A methionine sits on a helix of the target, a HEAT repeat domain-containing protein from Eubacteriales, with charged residues around it and a loop nearby. The binder facing it is a nanobody, numbered sequentially along its chain. All structures and binding changes here come from computational modelling, not from measurement.

Target: MIFGDKSKKIETYAKKGKSAKIIPLLTDRKKDVRMSAIKALGNIGDDHCVNNLLLLLGDPDPEIRRQTAASLGDIGKDVCKTHLQSRVKQETDEKVLDAMHDSIMRISAKVGYVK

Starting nanobody: EVQLLESGGGLVQAGDSLRLSCAASGRTSGIYYMGWFRQAPGKEREFVAAINWKNGRTYYADSVKGRFTISRDNAKNTVYLQMNSLKPEDTAIYYCAALGEEAVVSGNFNSPDIYWGQGTQVTVSS

Folding the sequences together gives this model.
Amino acid sequence: MIFGDKSKKIETYAKKGKSAKIIPLLTDRKKDVRMSAIKALGNIGDDHCVNNLLLLLGDPDPEIRRQTAASLGDIGKDVCKTHLQSRVKQETDEKVLDAMHDSIMRISAKVGYVK
Amino acid sequence: EVQLLESGGGLVQAGDSLRLSCAASGRTSGIYYMGWFRQAPGKEREFVAAINWKNGRTYYADSVKGRFTISRDNAKNTVYLQMNSLKPEDTAIYYCAALGEEAVVSGNFNSPDIYWGQGTQVTVSS
Repeated sequence: MIFGDKSKKIETYAKKGKSAKIIPLLTDRKKDVRMSAIKALGNIGDDHCVNNLLLLLGDPDPEIRRQTAASLGDIGKDVCKTHLQSRVKQETDEKVLDAMHDSIMRISAKVGYVK
Repeated sequence: EVQLLESGGGLVQAGDSLRLSCAASGRTSGIYYMGWFRQAPGKEREFVAAINWKNGRTYYADSVKGRFTISRDNAKNTVYLQMNSLKPEDTAIYYCAALGEEAVVSGNFNSPDIYWGQGTQVTVSS
């Protein structure tokens, strides 16, 4: 089964931190493969993962945007928060907004000092 | 306007547990999160824990993960902070906070969207 093969490969690559093998799957013709790749890049979290996920915040599909926002929150880097903050102003889908708010909060909680 | 009333602070020994409560009253529309911050003498106020008012999702500073648990009682409009395995470095004034959307989106816990309680002292002796 072709989807099963790619899903297993994604799991294996994610465990080994091989983001370069997963990134091409972000444009796979099958949405389930793209969703799995987005999740896996969130678990690896290197600079390549971040840069590619940031591009997907503008994807026309709200499910892709939602999962991307969640994965950026999983990564937890300041650059992820900055881009989520910018994109939230343009976002209209309530489920995507909820994911963006959650991810911003998760990242902010790590370094949340009040002056 | 929302009003926050904290209770439960005190003096305890290292390793002890303590439970803080914060009752919210007044207008709570527009509040996205309830939570706790703390401030030790000579330090900046820092985030401790928060709970999403709608869905109950929780968030913790790394320094308290696994030791502290935030929870809520919807019927009483109250949030709790269960603090276990307390350490002397947990000594601080603990402030209940109510966070609106702008406080979250800005990533800045210094927004006019934040409503603060008066604080309750927690002291952990070694």

Each step changes the baseline, the best design so far. The first, Tyr59Leu in CDR2, is thought to leave the nanobody about as able to bind. The tyrosine hydrogen-bonds to target Asp102 and rests against it, Met105 and Arg106. Leucine keeps only Met105, while the binder's Leu99 reaches Met105 and its Phe109 reaches Ala109. Nonpolar contact may offset the lost bond, and the baseline stands.

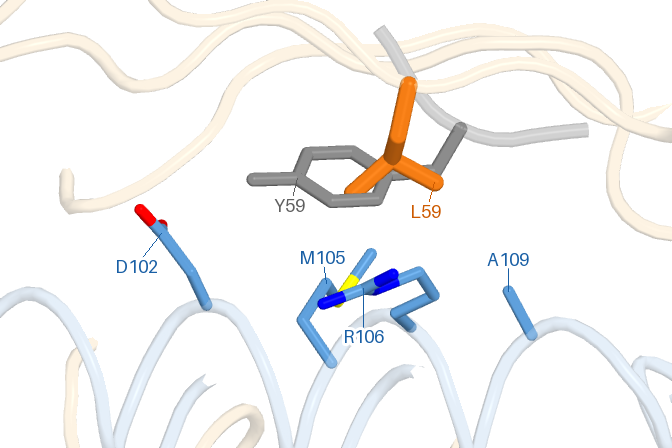
Tyr59Leu beside target Asp102, Met105, Arg106 and Ala109, with the old side chain gray, the new one orange and target residues blue. Each close-up shows one of several predicted models, with close polar atoms joined by dashes; the text counts only contacts that most of the models share.

Next, Leu99Phe and Phe109Leu together in CDR3 raise predicted binding. Leu99 has no steady contact, and its replacement grazes target Tyr113. Phe109 lies against the target's Met105, Ser108, Gly112 and Val114, whereas leucine meets Tyr113 and forms a backbone hydrogen bond with Val114. The closer pairing with the target loop may help, but neither change can be credited alone. Both enter the baseline.

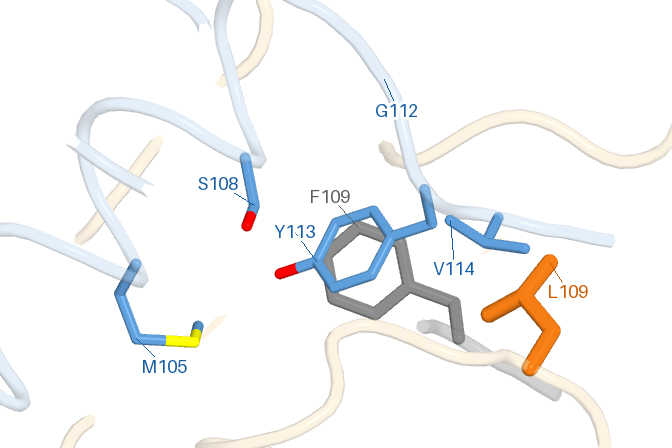
Phe109Leu with target Met105, Ser108, Gly112, Tyr113 and Val114.

As a variant of this baseline, Leu109Trp is predicted to be about equally effective. Tryptophan lies against target Val114, giving up leucine's backbone bond and Tyr113 contact. The pose shifts, and framework residues Phe37 and Phe47 leave Tyr113 for Val114, Met105 and Gly112. One set of contacts apparently replaces another, and leucine stays.

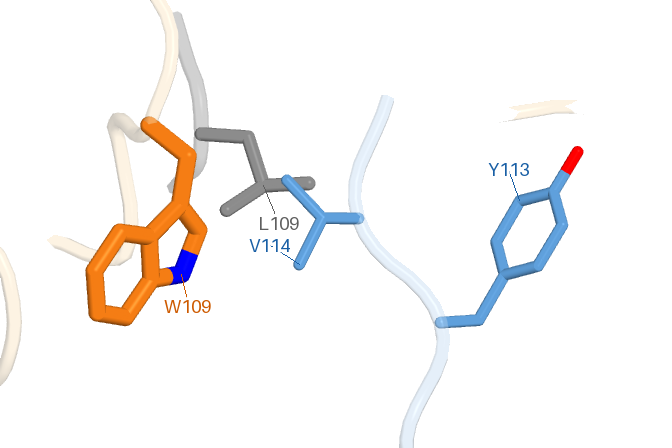
Leu109Trp with target Tyr113 and Val114.

Set against the baseline, Phe99Lys is expected to bind far more weakly. The phenylalanine only brushes target Tyr113, yet with lysine no reliable pose emerges. So light a contact hardly explains the loss; perhaps a charge disturbs the nanobody's own packing here.

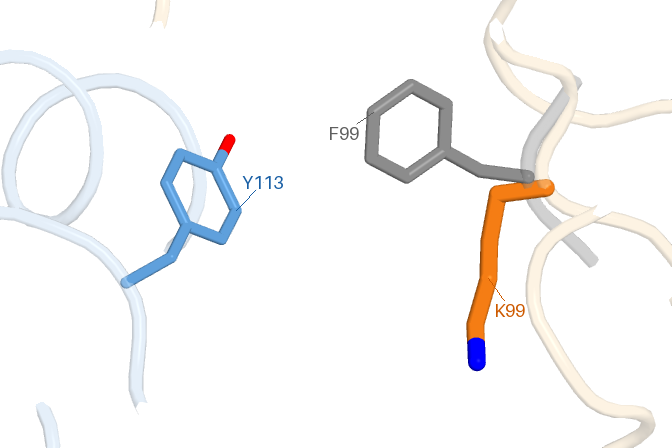
Phe99Lys, laid onto the earlier design's pose, near target Tyr113.

Combining Tyr33Phe in CDR1 with Tyr59Asp is thought to leave the nanobody far less able to bind. Phe33 keeps the tyrosine's contact with target Met105 and adds His101 and Asp102. Asp59 retains only Arg106, and CDR3 loses contacts with Val88 and Gln85. A short, acidic side chain near Asp102 could be both repelled and unable to cover Met105, though the paired changes leave the cause open. Neither is kept.

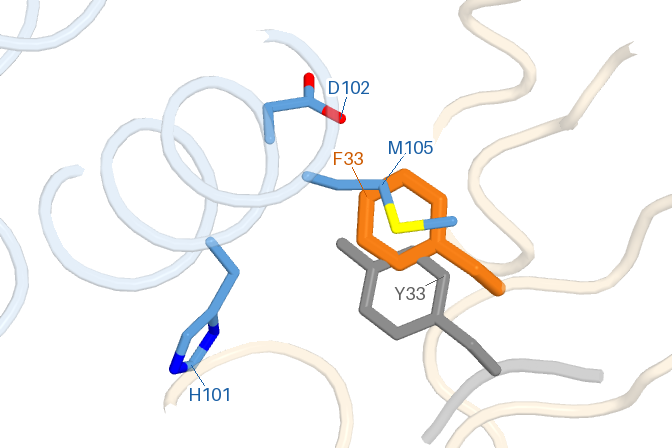
Tyr33Phe with target His101, Asp102 and Met105.

In CDR1, Tyr32Val keeps predicted binding roughly steady. The tyrosine leans on target His101, while the shorter valine has no lasting contact, and the binder's Arg57 gains a salt bridge to Asp98. The ring seems dispensable, but removing it brings no advantage, so the baseline holds.

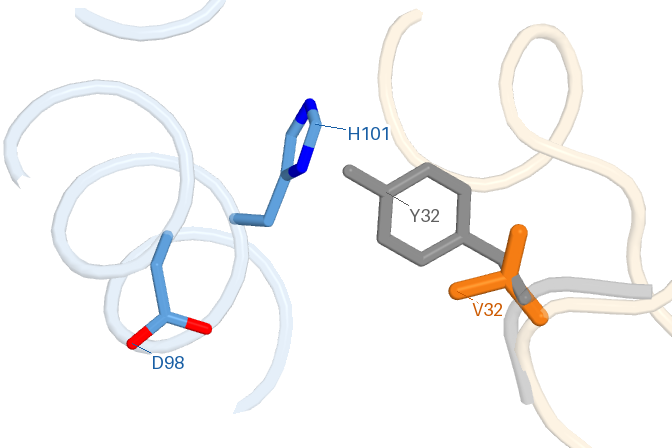
Tyr32Val with target Asp98 and His101.

The Tyr59Gly variant is modelled as a much weaker binder than the baseline. Without a side chain, this position loses the target's Asp102, Met105 and Arg106 altogether. Since leucine is tolerated without the hydrogen bond, the likelier cost is the missing cover over the helix.

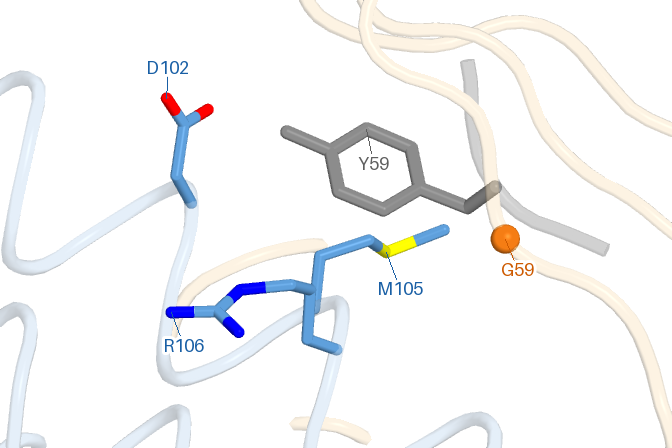
Tyr59Gly with target Asp102, Met105 and Arg106.

Compared with the baseline, Leu109Tyr is predicted to bind more weakly. Tyrosine preserves leucine's contact with target Tyr113 and its backbone bond to Val114, and adds packing against Val114. These contacts do not explain the decline, nor does bulk alone, since tryptophan is tolerated. Leucine remains.

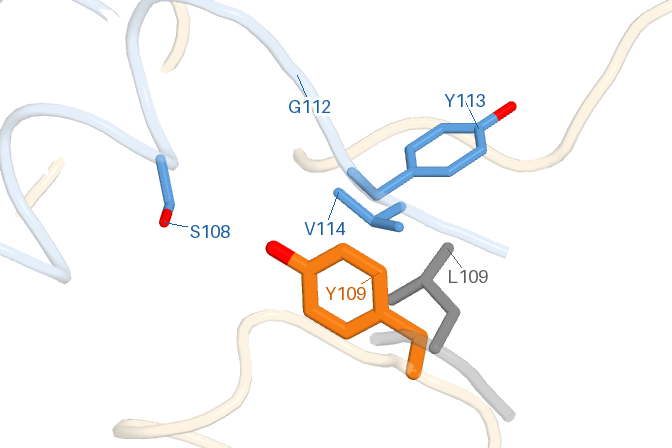
Leu109Tyr with target Ser108, Gly112, Tyr113 and Val114.

The Asn110Asp change in CDR3 is thought to leave binding much as it is. Asparagine hydrogen-bonds to the backbone of target Lys115, which aspartate scarcely touches. An acid placed near a lysine need not form a salt bridge, and this one is not adopted.

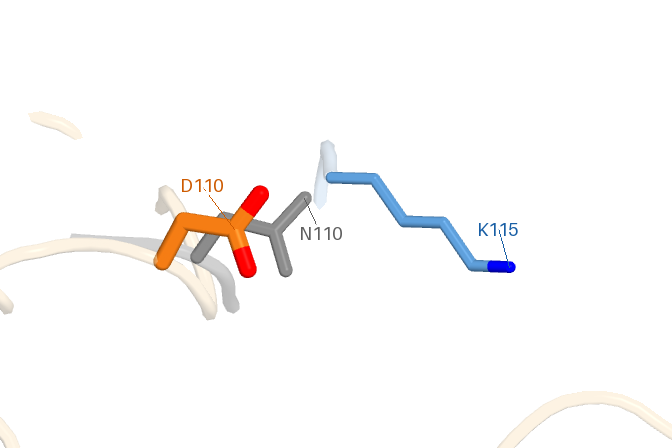
Asn110Asp with target Lys115.

Back in CDR1, Tyr32Leu holds predicted binding about level. Leucine takes over the tyrosine's contact with target His101, and the binder's Tyr33 and Glu101 gain hydrogen bonds to the helix. As with valine, the position appears permissive, and the baseline is unchanged.

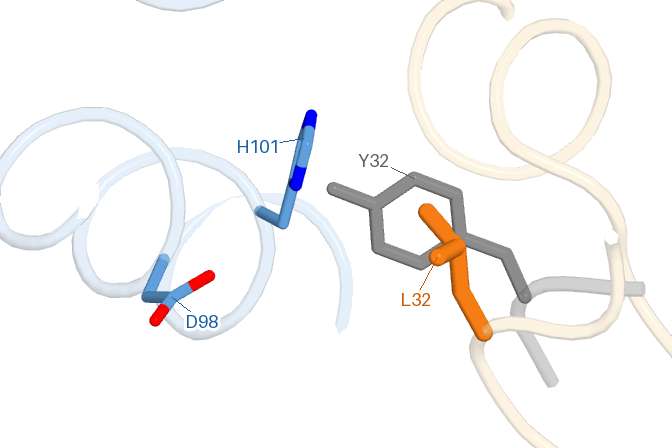
Tyr32Leu with target Asp98 and His101.

As a variant of the baseline, Tyr59Met is predicted to be a stronger binder. Methionine gives up the tyrosine's hydrogen bond to target Asp102 but still lies along Met105 and Arg106, where leucine reaches only Met105. The binder's Tyr33 now bonds to Asp102, and its Phe99 meets Met105. A long, flexible, nonpolar chain plausibly fits both the target methionine and the arginine's hydrocarbon stem. Met59 joins the baseline.

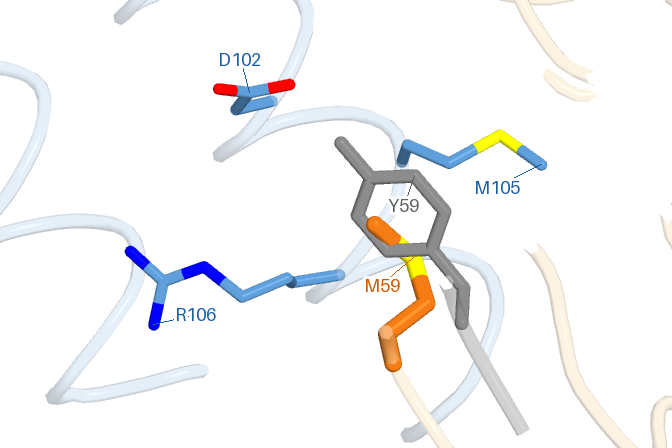
Tyr59Met with target Asp102, Met105 and Arg106.

Against this new baseline, Lys54His in CDR2 is expected to bind less tightly. Lysine forms a salt bridge with target Asp98, but histidine, shorter and mostly uncharged, makes no steady contact. New hydrogen bonds from the binder's Tyr32 to Asp98 and His101 apparently cannot replace the charge pair, so lysine stays.

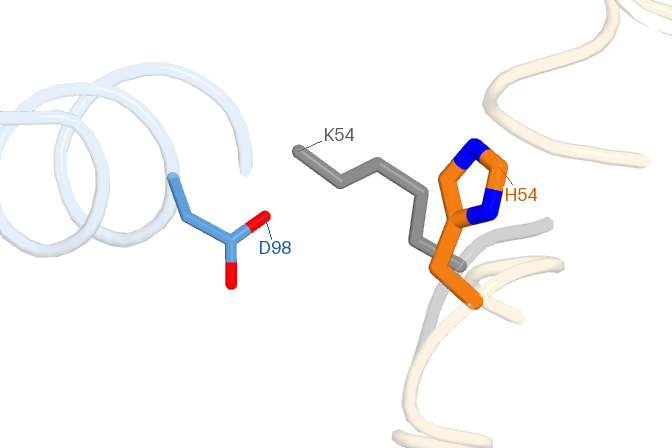
Lys54His with target Asp98.

In CDR3, Asn108Ser is thought to leave the nanobody about as able to bind. Both side chains touch target Val114, and serine adds a hydrogen bond to its backbone. Meanwhile the binder's Arg45 and Leu109 lose Lys115 as Asn110 gains it. Gains and losses seem to cancel, and the baseline stands.

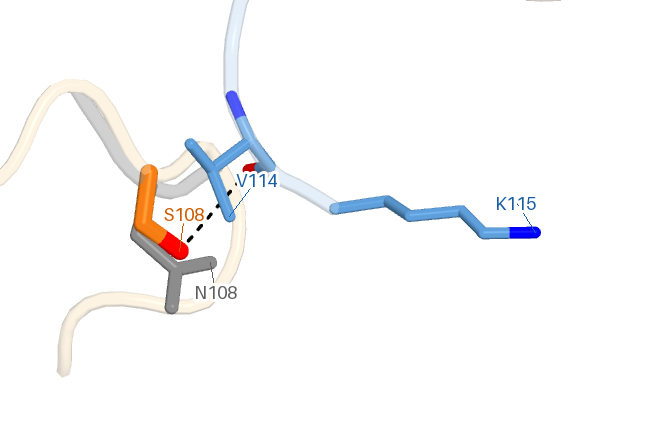
Asn108Ser with target Val114 and Lys115.

Made together, Arg57Tyr in CDR2 and Val104Phe in CDR3 sharply lower predicted binding. In the baseline, Arg57 forms a salt bridge with target Asp102, despite lying near the like charge of Arg106, and Val104 nestles against His101 and Met105. The variant has no dependable pose. The lost charge, crowding by the new rings, or both could be responsible, and neither change is kept.

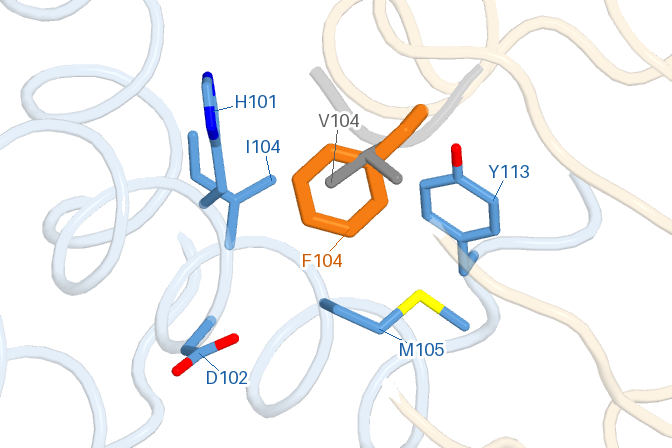
Val104Phe with target His101, Asp102, Ile104, Met105 and Tyr113.

The Tyr33Glu variant is predicted to be a far stronger binder than the baseline. Tyrosine hydrogen-bonds to target Asp102 and rests on Met105. Glutamate keeps the Met105 contact but bonds to Tyr113 instead, while the binder's Asn55 picks up Asp102 and its Asn52 settles against Met105. Glutamate probably suits this spot because its stem can lie on the methionine while its tip accepts a hydrogen bond from the target loop. The change is kept.

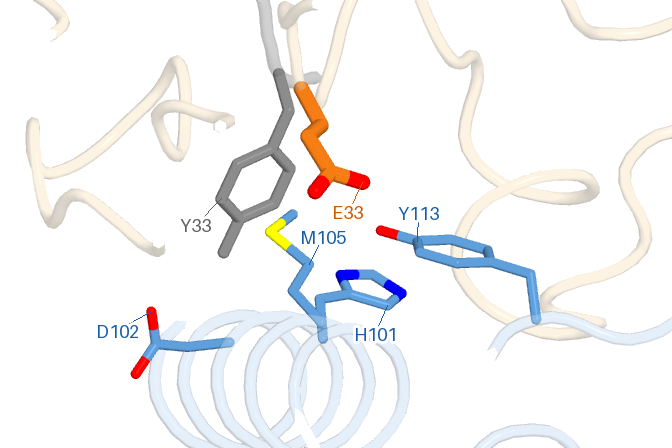
Tyr33Glu with target His101, Asp102, Met105 and Tyr113.

The best design thus carries Tyr33Glu, Tyr59Met, Leu99Phe and Phe109Leu. Its interface is modelled with confidence, and its predicted binding is far better than that of the starting nanobody.

Final nanobody: EVQLLESGGGLVQAGDSLRLSCAASGRTSGIYEMGWFRQAPGKEREFVAAINWKNGRTMYADSVKGRFTISRDNAKNTVYLQMNSLKPEDTAIYYCAAFGEEAVVSGNLNSPDIYWGQGTQVTVSS

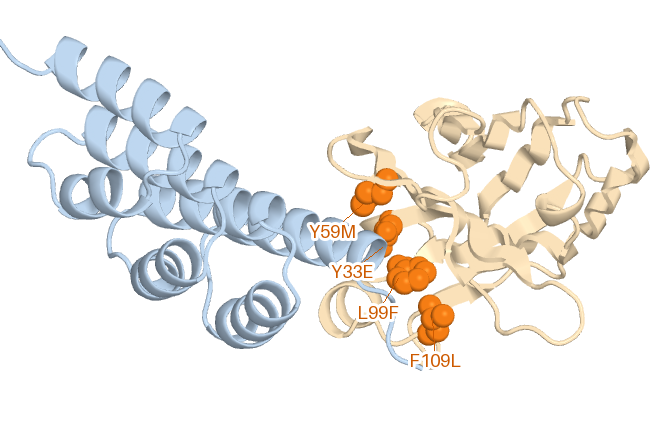
The whole final complex, with the target pale blue, the binder pale orange and the side chains that differ from the start shown as orange spheres.

For this target, the predictions favor a binder that surrounds Met105 and also engages the loop from Tyr113 to Lys115. Binder position 59 does best with a long nonpolar side chain spanning Met105 and Arg106, and position 33 with a glutamate that reaches Tyr113. Phe99 and Leu109, favored as a pair, also meet Tyr113, with the backbone at 109 bonding to Val114.

Around this core, the models favor a positive charge at binder position 54 for target Asp98 and, less certainly, keeping Arg57 for Asp102 and a small valine at 104. Positions 32, 108 and 110 tolerate the changes tried. The predictions argue against glycine at 59, lysine at 99, tyrosine at 109 and histidine at 54, and against pairing Phe33 with Asp59 or Tyr57 with Phe104.